Substitutions in an antibody Fv against a Leptospira LigB-like protein

The starting design is an antibody Fv that sits mainly on loops of its target, a LigB-like protein from Leptospira interrogans (possibly a single domain of it). Residues are numbered sequentially along each chain, not by an antibody scheme.

Target sequence: MPAALVSISVSPTNSTVAKGLQENFKATGIFTDNSNSDITDQVTWDSSNTDILSISNASDSHGLASTLNQGNVKVTASIGGIQGSTDFKVTQALEHHHHHH

Starting design: VH: EVKLVESGGGLVQPGGSLKLSCATSGFPVNDYSMYWVRQNSEKRLEWVAFIGAGEEKIFYADIVKGRFTISRDNAKNTLYLQMSRLKSEDTAMYYCTRAQYYLNSRGRLSAITDDWGQGTLVTVSA VL: DIQMTQTTSSLSASLGDRVTISCRASQDVGGNLNWYQQKPDGTVKLLIFYTSDLHSGVPSRFSGSGSGTDYSLTISNLEQEDIATYFCQQNFNYPPTFGGGTKLEIL

Backbone model:
Amino acid sequence: MPAALVSISVSPTNSTVAKGLQENFKATGIFTDNSNSDITDQVTWDSSNTDILSISNASDSHGLASTLNQGNVKVTASIGGIQGSTDFKVTQALEHHHHHH
Amino acid sequence: EVKLVESGGGLVQPGGSLKLSCATSGFPVNDYSMYWVRQNSEKRLEWVAFIGAGEEKIFYADIVKGRFTISRDNAKNTLYLQMSRLKSEDTAMYYCTRAQYYLNSRGRLSAITDDWGQGTLVTVSA
Amino acid sequence: DIQMTQTTSSLSASLGDRVTISCRASQDVGGNLNWYQQKPDGTVKLLIFYTSDLHSGVPSRFSGSGSGTDYSLTISNLEQEDIATYFCQQNFNYPPTFGGGTKLEIL
């Protein structure tokens, strides 16, 4: 029997990133023979709140996320009704070492 | 082993309704994308309705939108097609199919409907 | 929708023959072209997916080829069990669509 896709694992899981930074998400397909394959560029990426996090489906940047505002979102990778997801948190922007003197 | 058995077909007048069932075994129906496909008297095969794994996506052929509803009952491991406002052109053998995603020889996913039931006949006639 | 055309609706051949069944898509389907066999009793089986990949359990006398809009199924060394109707199907874009079928009869 050829190996069929069973589930999708999204990584990194439960990650926290400061506003203004990016995250590269990866989708790993898990198949009936327990093999894995990187399917990041074959799934559709979705963010539960695009005001907090945008995520790319462009041909050169599948799974590339940009942090836009503080909050929590769910990141989902799907193909044909099979999906995997993870929670993701955007925190306040990092301060650079800037002094008012 | 994987089995799909359709039922609920029959003779109905135009404007009538039928509910088709597809009893499945050998797999959890919620874990797979499922289709209804129909074959008319001229042997043409036509996709009718799709429900994705985990019920996240539902799509219909344009010609049945608003008249047909695909659903499933995970406890009964059964897929359904509720048909209403039936027309003569809906006369066909209706198959339920299970779809899977396979890795092809080029390392890409291919969507394949590789498990089909035996079909149930729907005849819409005055 | 992408239209799939099988211009030959019926084909007769002898046991041991080699036959080729053609399928044309109304637009490029990127090799996402499958072949199904429907036996006279109505049973439908997948033969080939993604142009040329043989499905599990399918005899090696079946082969597929093509690209772009033009695809074919070849059956070598015809056997009695190959009496069936053969359908191509694209799954490149929704909705997936089928050709009209080619009925193969053995003389």

Most contacts come from CDR-H3. VH Tyr101 forms a backbone-to-backbone hydrogen bond with target Leu5 and packs against target Leu5, Ile79 and Gly80. VH Tyr102 covers target Pro2, Ala3 and Ala4, while VH Leu103 meets target Phe31. VH Arg108 forms a salt bridge with target Asp41, and VH Leu109 nestles among target Phe31, Ile39, Gln42 and Ile79.

To the sides, VH Ser33 and Ala53 reach the target's Gly80–Gly81 loop, and VL His55 and Ser56 touch its N-terminus. All structures and binding outcomes here are computed predictions, not measurements. Each candidate is made from the running best and compared with it.

Candidate 1. Together, VH p.Glu56Asp and VH p.Tyr101Ser are predicted to impair binding severely. VH Glu56 has no stable target contact to lose, whereas the VH Tyr101 ring lies against target Leu5, Ile79 and Gly80. Serine is too small to cover that nonpolar surface, making it the likelier cause. However, the candidate has no reliable pose, and neither change is tested alone.

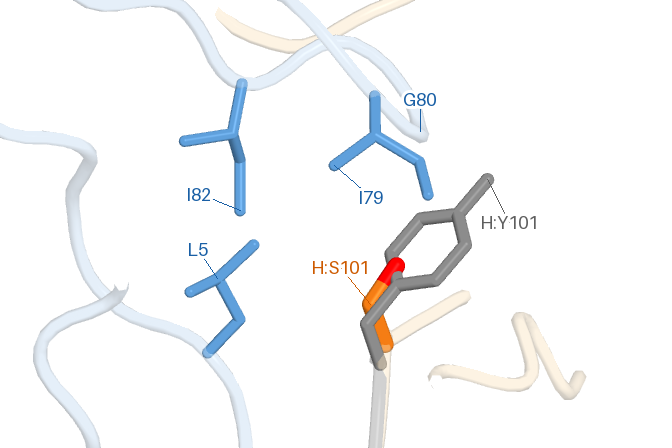
VH p.Tyr101Ser is shown with target Leu5, Ile79, Gly80 and Ile82, with the old side chain gray, the new one orange and target residues blue. The close-ups each come from a single predicted structure, whose polar contacts are dashed; the discussion ignores those that don't recur across predictions.

Candidate 2. Combining VH p.Ser33Trp with VH p.Tyr102Phe is expected to hurt binding. VH Ser33 hydrogen-bonds to the backbone of target Gly80, but the bulky tryptophan only grazes target Gly81. VH Phe102 keeps target Pro2 and Ala3 and loses Ala4. Elsewhere, VH Gly107 gains a backbone hydrogen bond to target Gln42, and VL Ser56 leaves target Met1. Either substitution could be responsible.

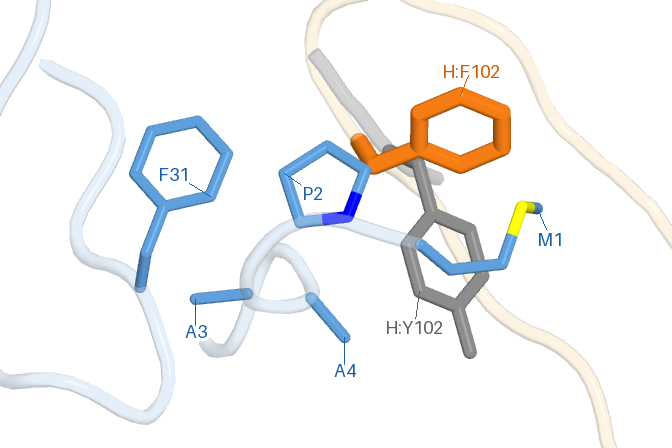
VH p.Tyr102Phe is shown with target Met1, Pro2, Ala3, Ala4 and Phe31.

Candidate 3. On its own, VH p.Tyr102Asp is predicted to impair binding greatly. The tyrosine rests on target Pro2, Ala3 and Ala4, and with aspartate no dependable pose emerges. Proline and alanine side chains offer nothing to offset a carboxylate's loss of water, so this patch probably favors a broad, uncharged partner.

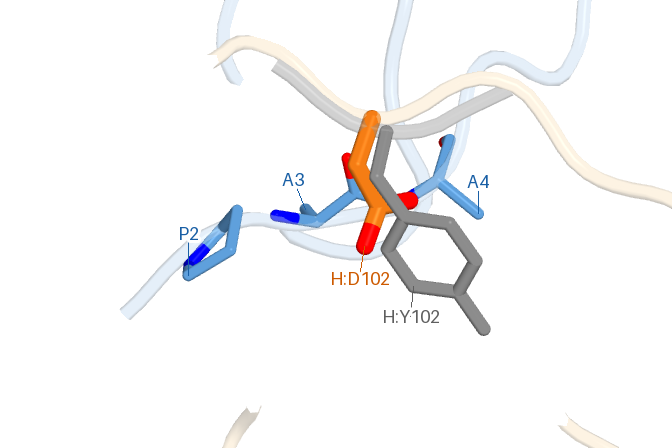
VH p.Tyr102Asp is shown with target Pro2, Ala3 and Ala4.

Candidate 4. The pair VH p.Ala53Gly and VL p.Ser52Asp is predicted to improve binding. VH Ala53 packs against target Gly81, while glycine only brushes target Gly80 and Gly81. VL position 52 has no stable contact before or after. VH Gly107 gains its bond to target Gln42 and VL Ser56 loses target Met1, but both also happen in candidate 2, so the contacts do not explain the gain. Both substitutions enter the running best.

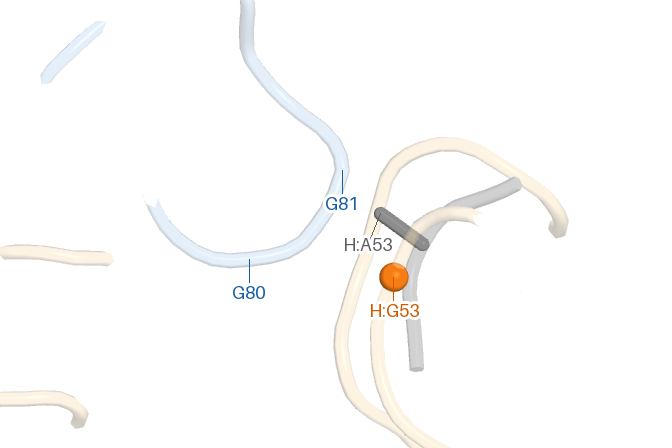
VH p.Ala53Gly is shown with target Gly80 and Gly81, the old binder laid onto the new pose.

Candidate 5. VH p.Leu109Phe is expected to hurt binding badly. The leucine fits among target Phe31, Ile39, Gln42 and Ile79, and its backbone hydrogen-bonds to Gln42. Phenylalanine yields no trustworthy pose. Since both side chains are hydrophobic, shape is the likely problem: a larger, rigid ring may not fit this hollow.

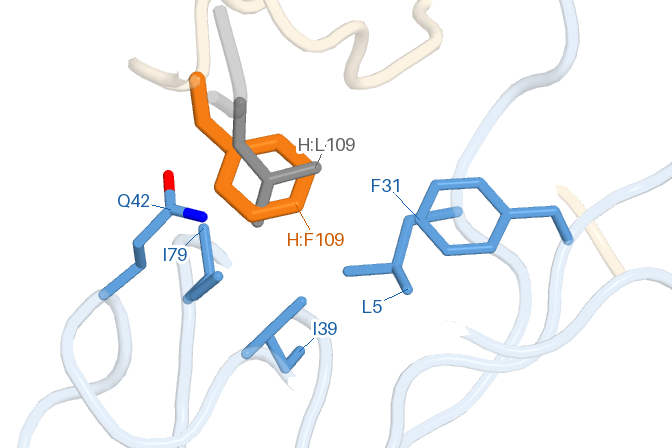
VH p.Leu109Phe is shown with target Leu5, Phe31, Ile39, Gln42 and Ile79.

Candidate 6. With VH p.Leu103Phe and VH p.Arg108Lys, the expected harm to binding is large. VH Phe103 reaches beyond target Phe31 to Ser37 and Ile39, but VH Lys108 loses arginine's salt bridge with target Asp41 and hardly touches Gln42. The pose shifts, VH Tyr101 picks up target Ile82, and VL Phe49 loses target Pro2. Wider contact at one position need not make a better interface.

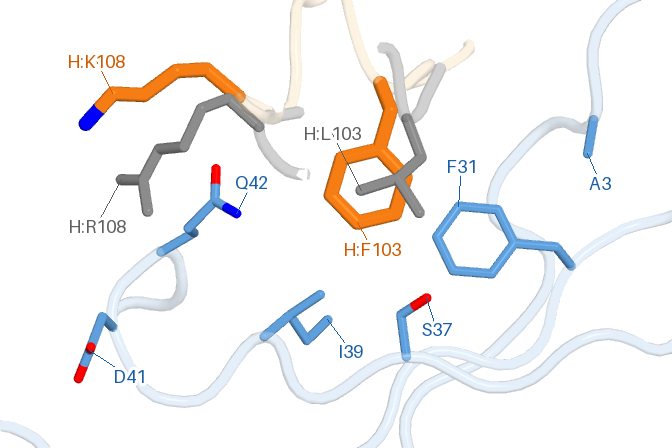
VH p.Leu103Phe and VH p.Arg108Lys are shown with target Ala3, Phe31, Ser37, Ile39, Asp41 and Gln42.

Candidate 7. The single substitution VH p.Ser33Asp is expected to help binding. In the running best, VH Ser33 no longer holds a stable contact, whereas aspartate hydrogen-bonds to the backbone of target Gly81. Glycine leaves its backbone accessible, and a carboxylate is a good acceptor for an amide NH, which plausibly explains the gain. VL Ser56 also returns to target Met1. This candidate becomes the running best.

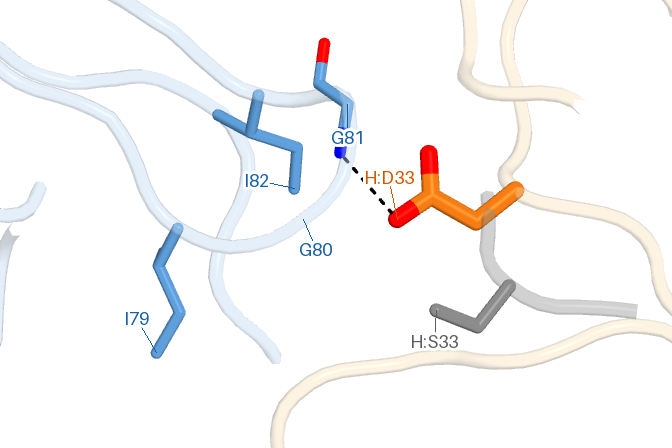
VH p.Ser33Asp is shown with target Ile79, Gly80, Gly81 and Ile82.

Candidate 8. Taken alone, VH p.Arg108Lys is predicted to impair binding. The salt bridge with target Asp41 again disappears, and packing against target Gln42 dwindles to a graze. Lysine keeps the charge, so arginine's reach and flat guanidinium group appear to matter. The penalty is milder than in candidate 6, hinting that VH Phe103 adds harm there, although the backgrounds differ.

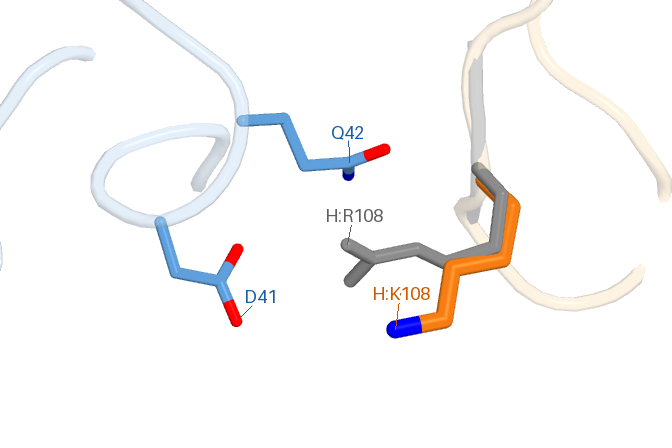
VH p.Arg108Lys is shown with target Asp41 and Gln42.

Candidate 9. Binding is expected to suffer from VH p.Phe50Ser combined with VL p.Ser56Asp. VH Phe50 lies against target Gly80, while VL Ser56 packs on target Met1 and hydrogen-bonds to its backbone. Neither replacement keeps a stable contact. A new backbone bond between VH Asp31 and target Gly81 apparently fails to compensate, and the two losses cannot be weighed separately.

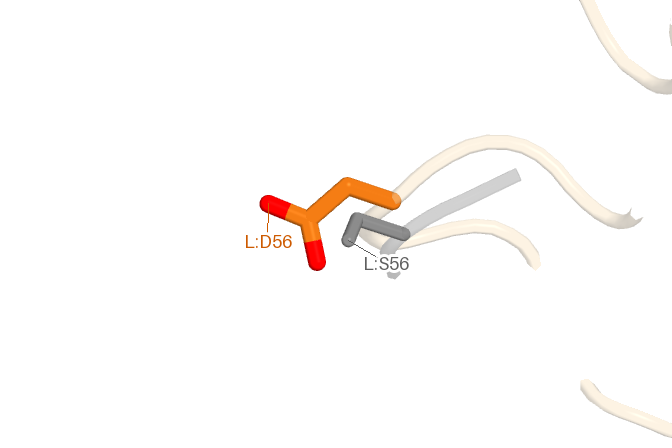
VL p.Ser56Asp is shown with the old binder laid onto the new pose, and no target residue is close enough to be drawn.

Candidate 10. VH p.Glu56Ser with VH p.Leu103Ala is predicted to impair binding sharply. VH position 56 has no stable contact in either form. VH Ala103 still meets target Phe31 but lacks the backbone bond that VH Leu103 now makes with target Ala3. That loss, along with a smaller hydrophobic surface, points to position 103 without proving it.

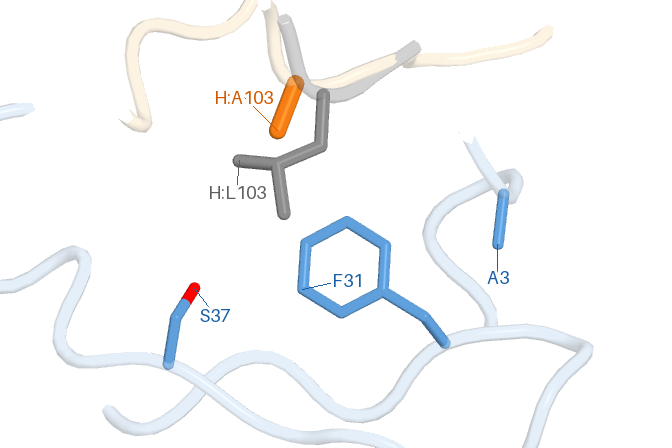
VH p.Leu103Ala is shown with target Ala3, Phe31 and Ser37.

Candidate 11. Paired, VL p.His55Asp and VL p.Ser56Met are predicted to improve binding. VL His55 packs against target Pro2, which aspartate scarcely reaches. VL Met56 gives up serine's hydrogen bond to target Met1 but keeps the packing. A longer nonpolar side chain may suit that methionine, though the contacts show no clear gain and neither substitution is isolated. Both join the running best.

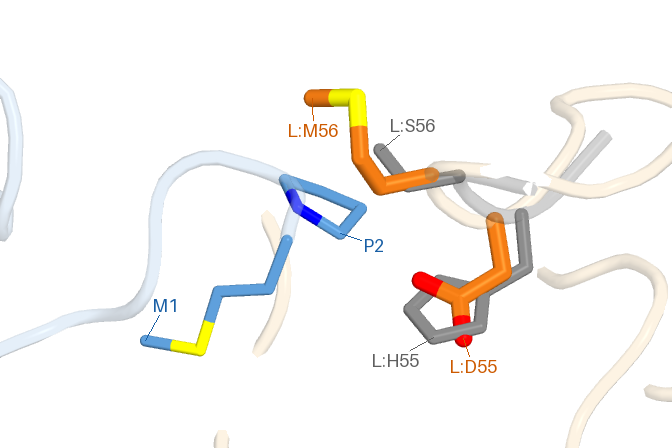
VL p.Ser56Met and VL p.His55Asp are shown with target Met1 and Pro2.

Candidate 12. VH p.Arg108His is expected to hurt binding. Like lysine, histidine loses the salt bridge with target Asp41 and only skims Gln42. VH Lys57 also loses a hydrogen bond to the backbone of target Gly80. Histidine is shorter than arginine and mostly neutral, which fits the inference that this site needs both reach and a well-placed charge.

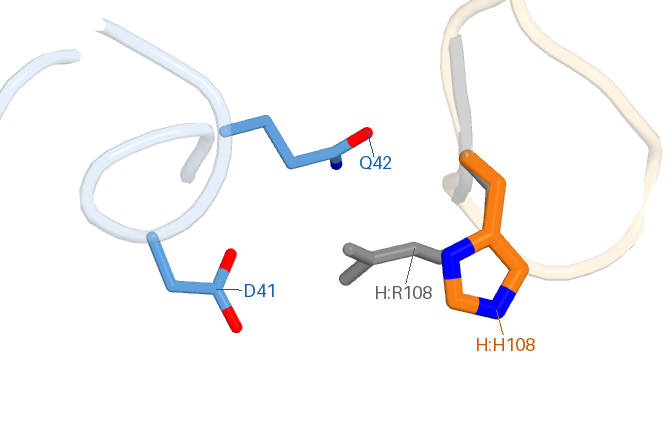
VH p.Arg108His is shown with target Asp41 and Gln42.

Candidate 13. A large impairment of binding is predicted for VH p.Gly53Leu with VH p.Leu109Tyr. VH Gly53 brushes target Gly81, and VH Leu109 packs among target Phe31, Ile39 and Gln42. With both enlarged, no reliable pose is found. Candidate 5 suggests that a ring at VH position 109 could suffice to cause this, leaving the effect of VH Leu53 unknown.

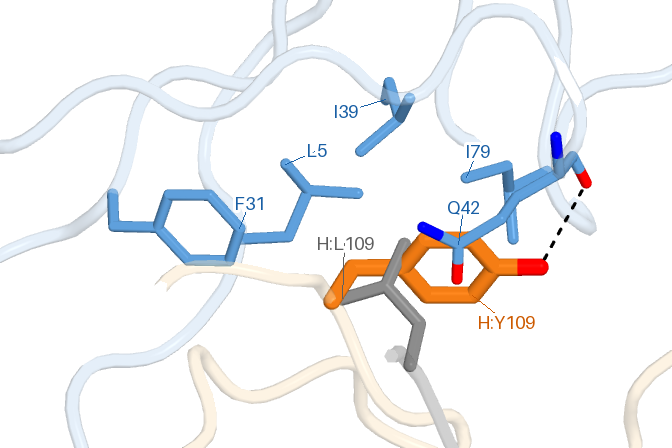
VH p.Leu109Tyr is shown with target Leu5, Phe31, Ile39, Gln42 and Ile79.

Candidate 14. VH p.Gly52Leu leaves predicted binding essentially unchanged. The glycine just reaches target Gly81, whereas leucine packs against target Gly80. VH Tyr101 also gains contact with target Gly80, but VH Lys57 loses its hydrogen bond there. These effects may cancel, and the substitution is not carried forward.

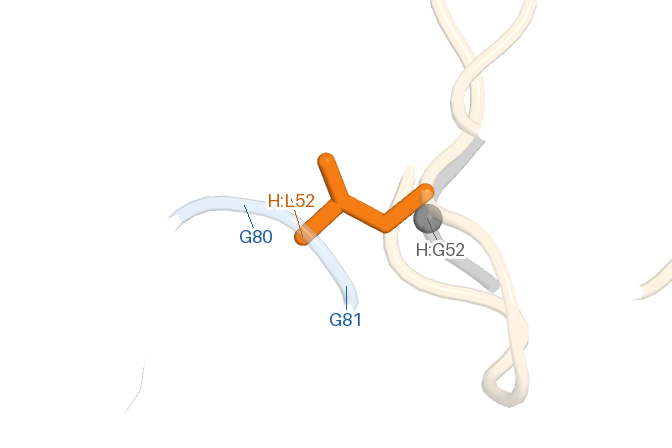
VH p.Gly52Leu is shown with target Gly80 and Gly81.

Candidate 15. Making VH p.Tyr101Ser and VH p.Tyr102Asp together is expected to hurt binding greatly. In the running best, VH Tyr101 covers target Leu5, Ile79 and Ile82, and VH Tyr102 covers target Pro2 and Ala4. Without the rings there is no dependable pose, echoing candidates 1 and 3. The gains made elsewhere do not rescue this pair.

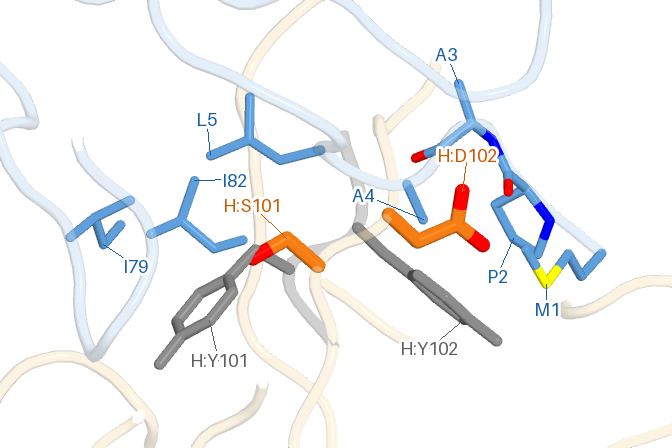
VH p.Tyr101Ser and VH p.Tyr102Asp are shown with target Met1, Pro2, Ala3, Ala4, Leu5, Ile79 and Ile82, the variant laid onto the earlier design's pose.

Candidate 16. VH p.Tyr102Thr plus VH p.Leu103Met is predicted to impair binding heavily. VH Thr102 trades packing on target Pro2 and Ala4 for a hydrogen bond to the backbone of target Ala3. VH Met103 keeps target Phe31 but loses leucine's backbone bond with Ala3. At target Gly80, VH Tyr101 gains contact and VH Lys57 loses its bond. The new hydrogen bond seems a poor exchange for the ring, although either substitution may contribute.

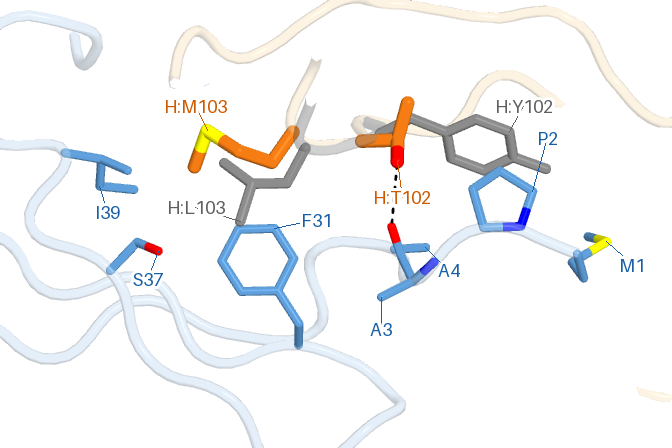
VH p.Leu103Met and VH p.Tyr102Thr are shown with target Met1, Pro2, Ala3, Ala4, Phe31, Ser37 and Ile39.

The overall best is candidate 11, carrying VH p.Ser33Asp and p.Ala53Gly with VL p.Ser52Asp, p.His55Asp and p.Ser56Met. It has a confidently modelled interface and is predicted to bind far better than the starting design.

Final design: VH: EVKLVESGGGLVQPGGSLKLSCATSGFPVNDYDMYWVRQNSEKRLEWVAFIGGGEEKIFYADIVKGRFTISRDNAKNTLYLQMSRLKSEDTAMYYCTRAQYYLNSRGRLSAITDDWGQGTLVTVSA VL: DIQMTQTTSSLSASLGDRVTISCRASQDVGGNLNWYQQKPDGTVKLLIFYTDDLDMGVPSRFSGSGSGTDYSLTISNLEQEDIATYFCQQNFNYPPTFGGGTKLEIL

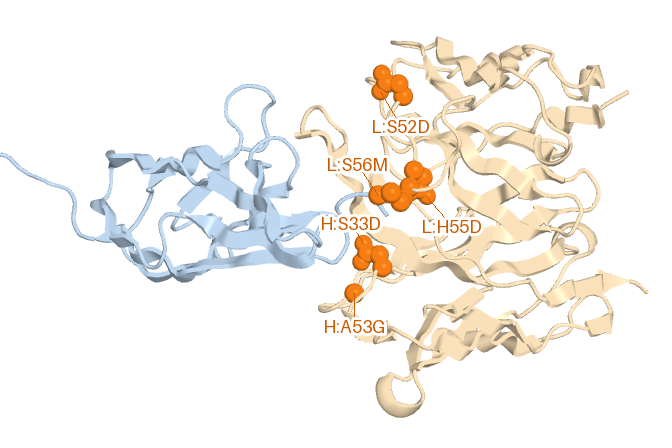
The whole final complex is shown with the target pale blue, the binder pale orange and side chains that differ from the start as orange spheres.

For this target, the predictions favor an intact CDR-H3 core. VH Tyr101 and Tyr102 spread aromatic rings over target Pro2, Ala4, Leu5, Ile79 and Ile82. VH Leu103 and Leu109 supply medium-sized aliphatic side chains around target Phe31 and Ile39, and VH Arg108 pairs with target Asp41. Backbone hydrogen bonds to target Ala3, Leu5 and Gln42 secure the loop.

The predicted gains lie around that core. The clearest is a short hydrogen-bond acceptor, VH Asp33, facing the backbone of target Gly81. VH Gly53 with VL Asp52, and VL Asp55 with VL Met56 beside target Met1, are favored only as pairs.

The predictions argue against aromatic rings at VH 109, lysine or histidine at VH 108, and aspartate at VH 102. On evidence from combined substitutions, they also discourage serine at VH 101, threonine at VH 102 and replacing VH Leu103.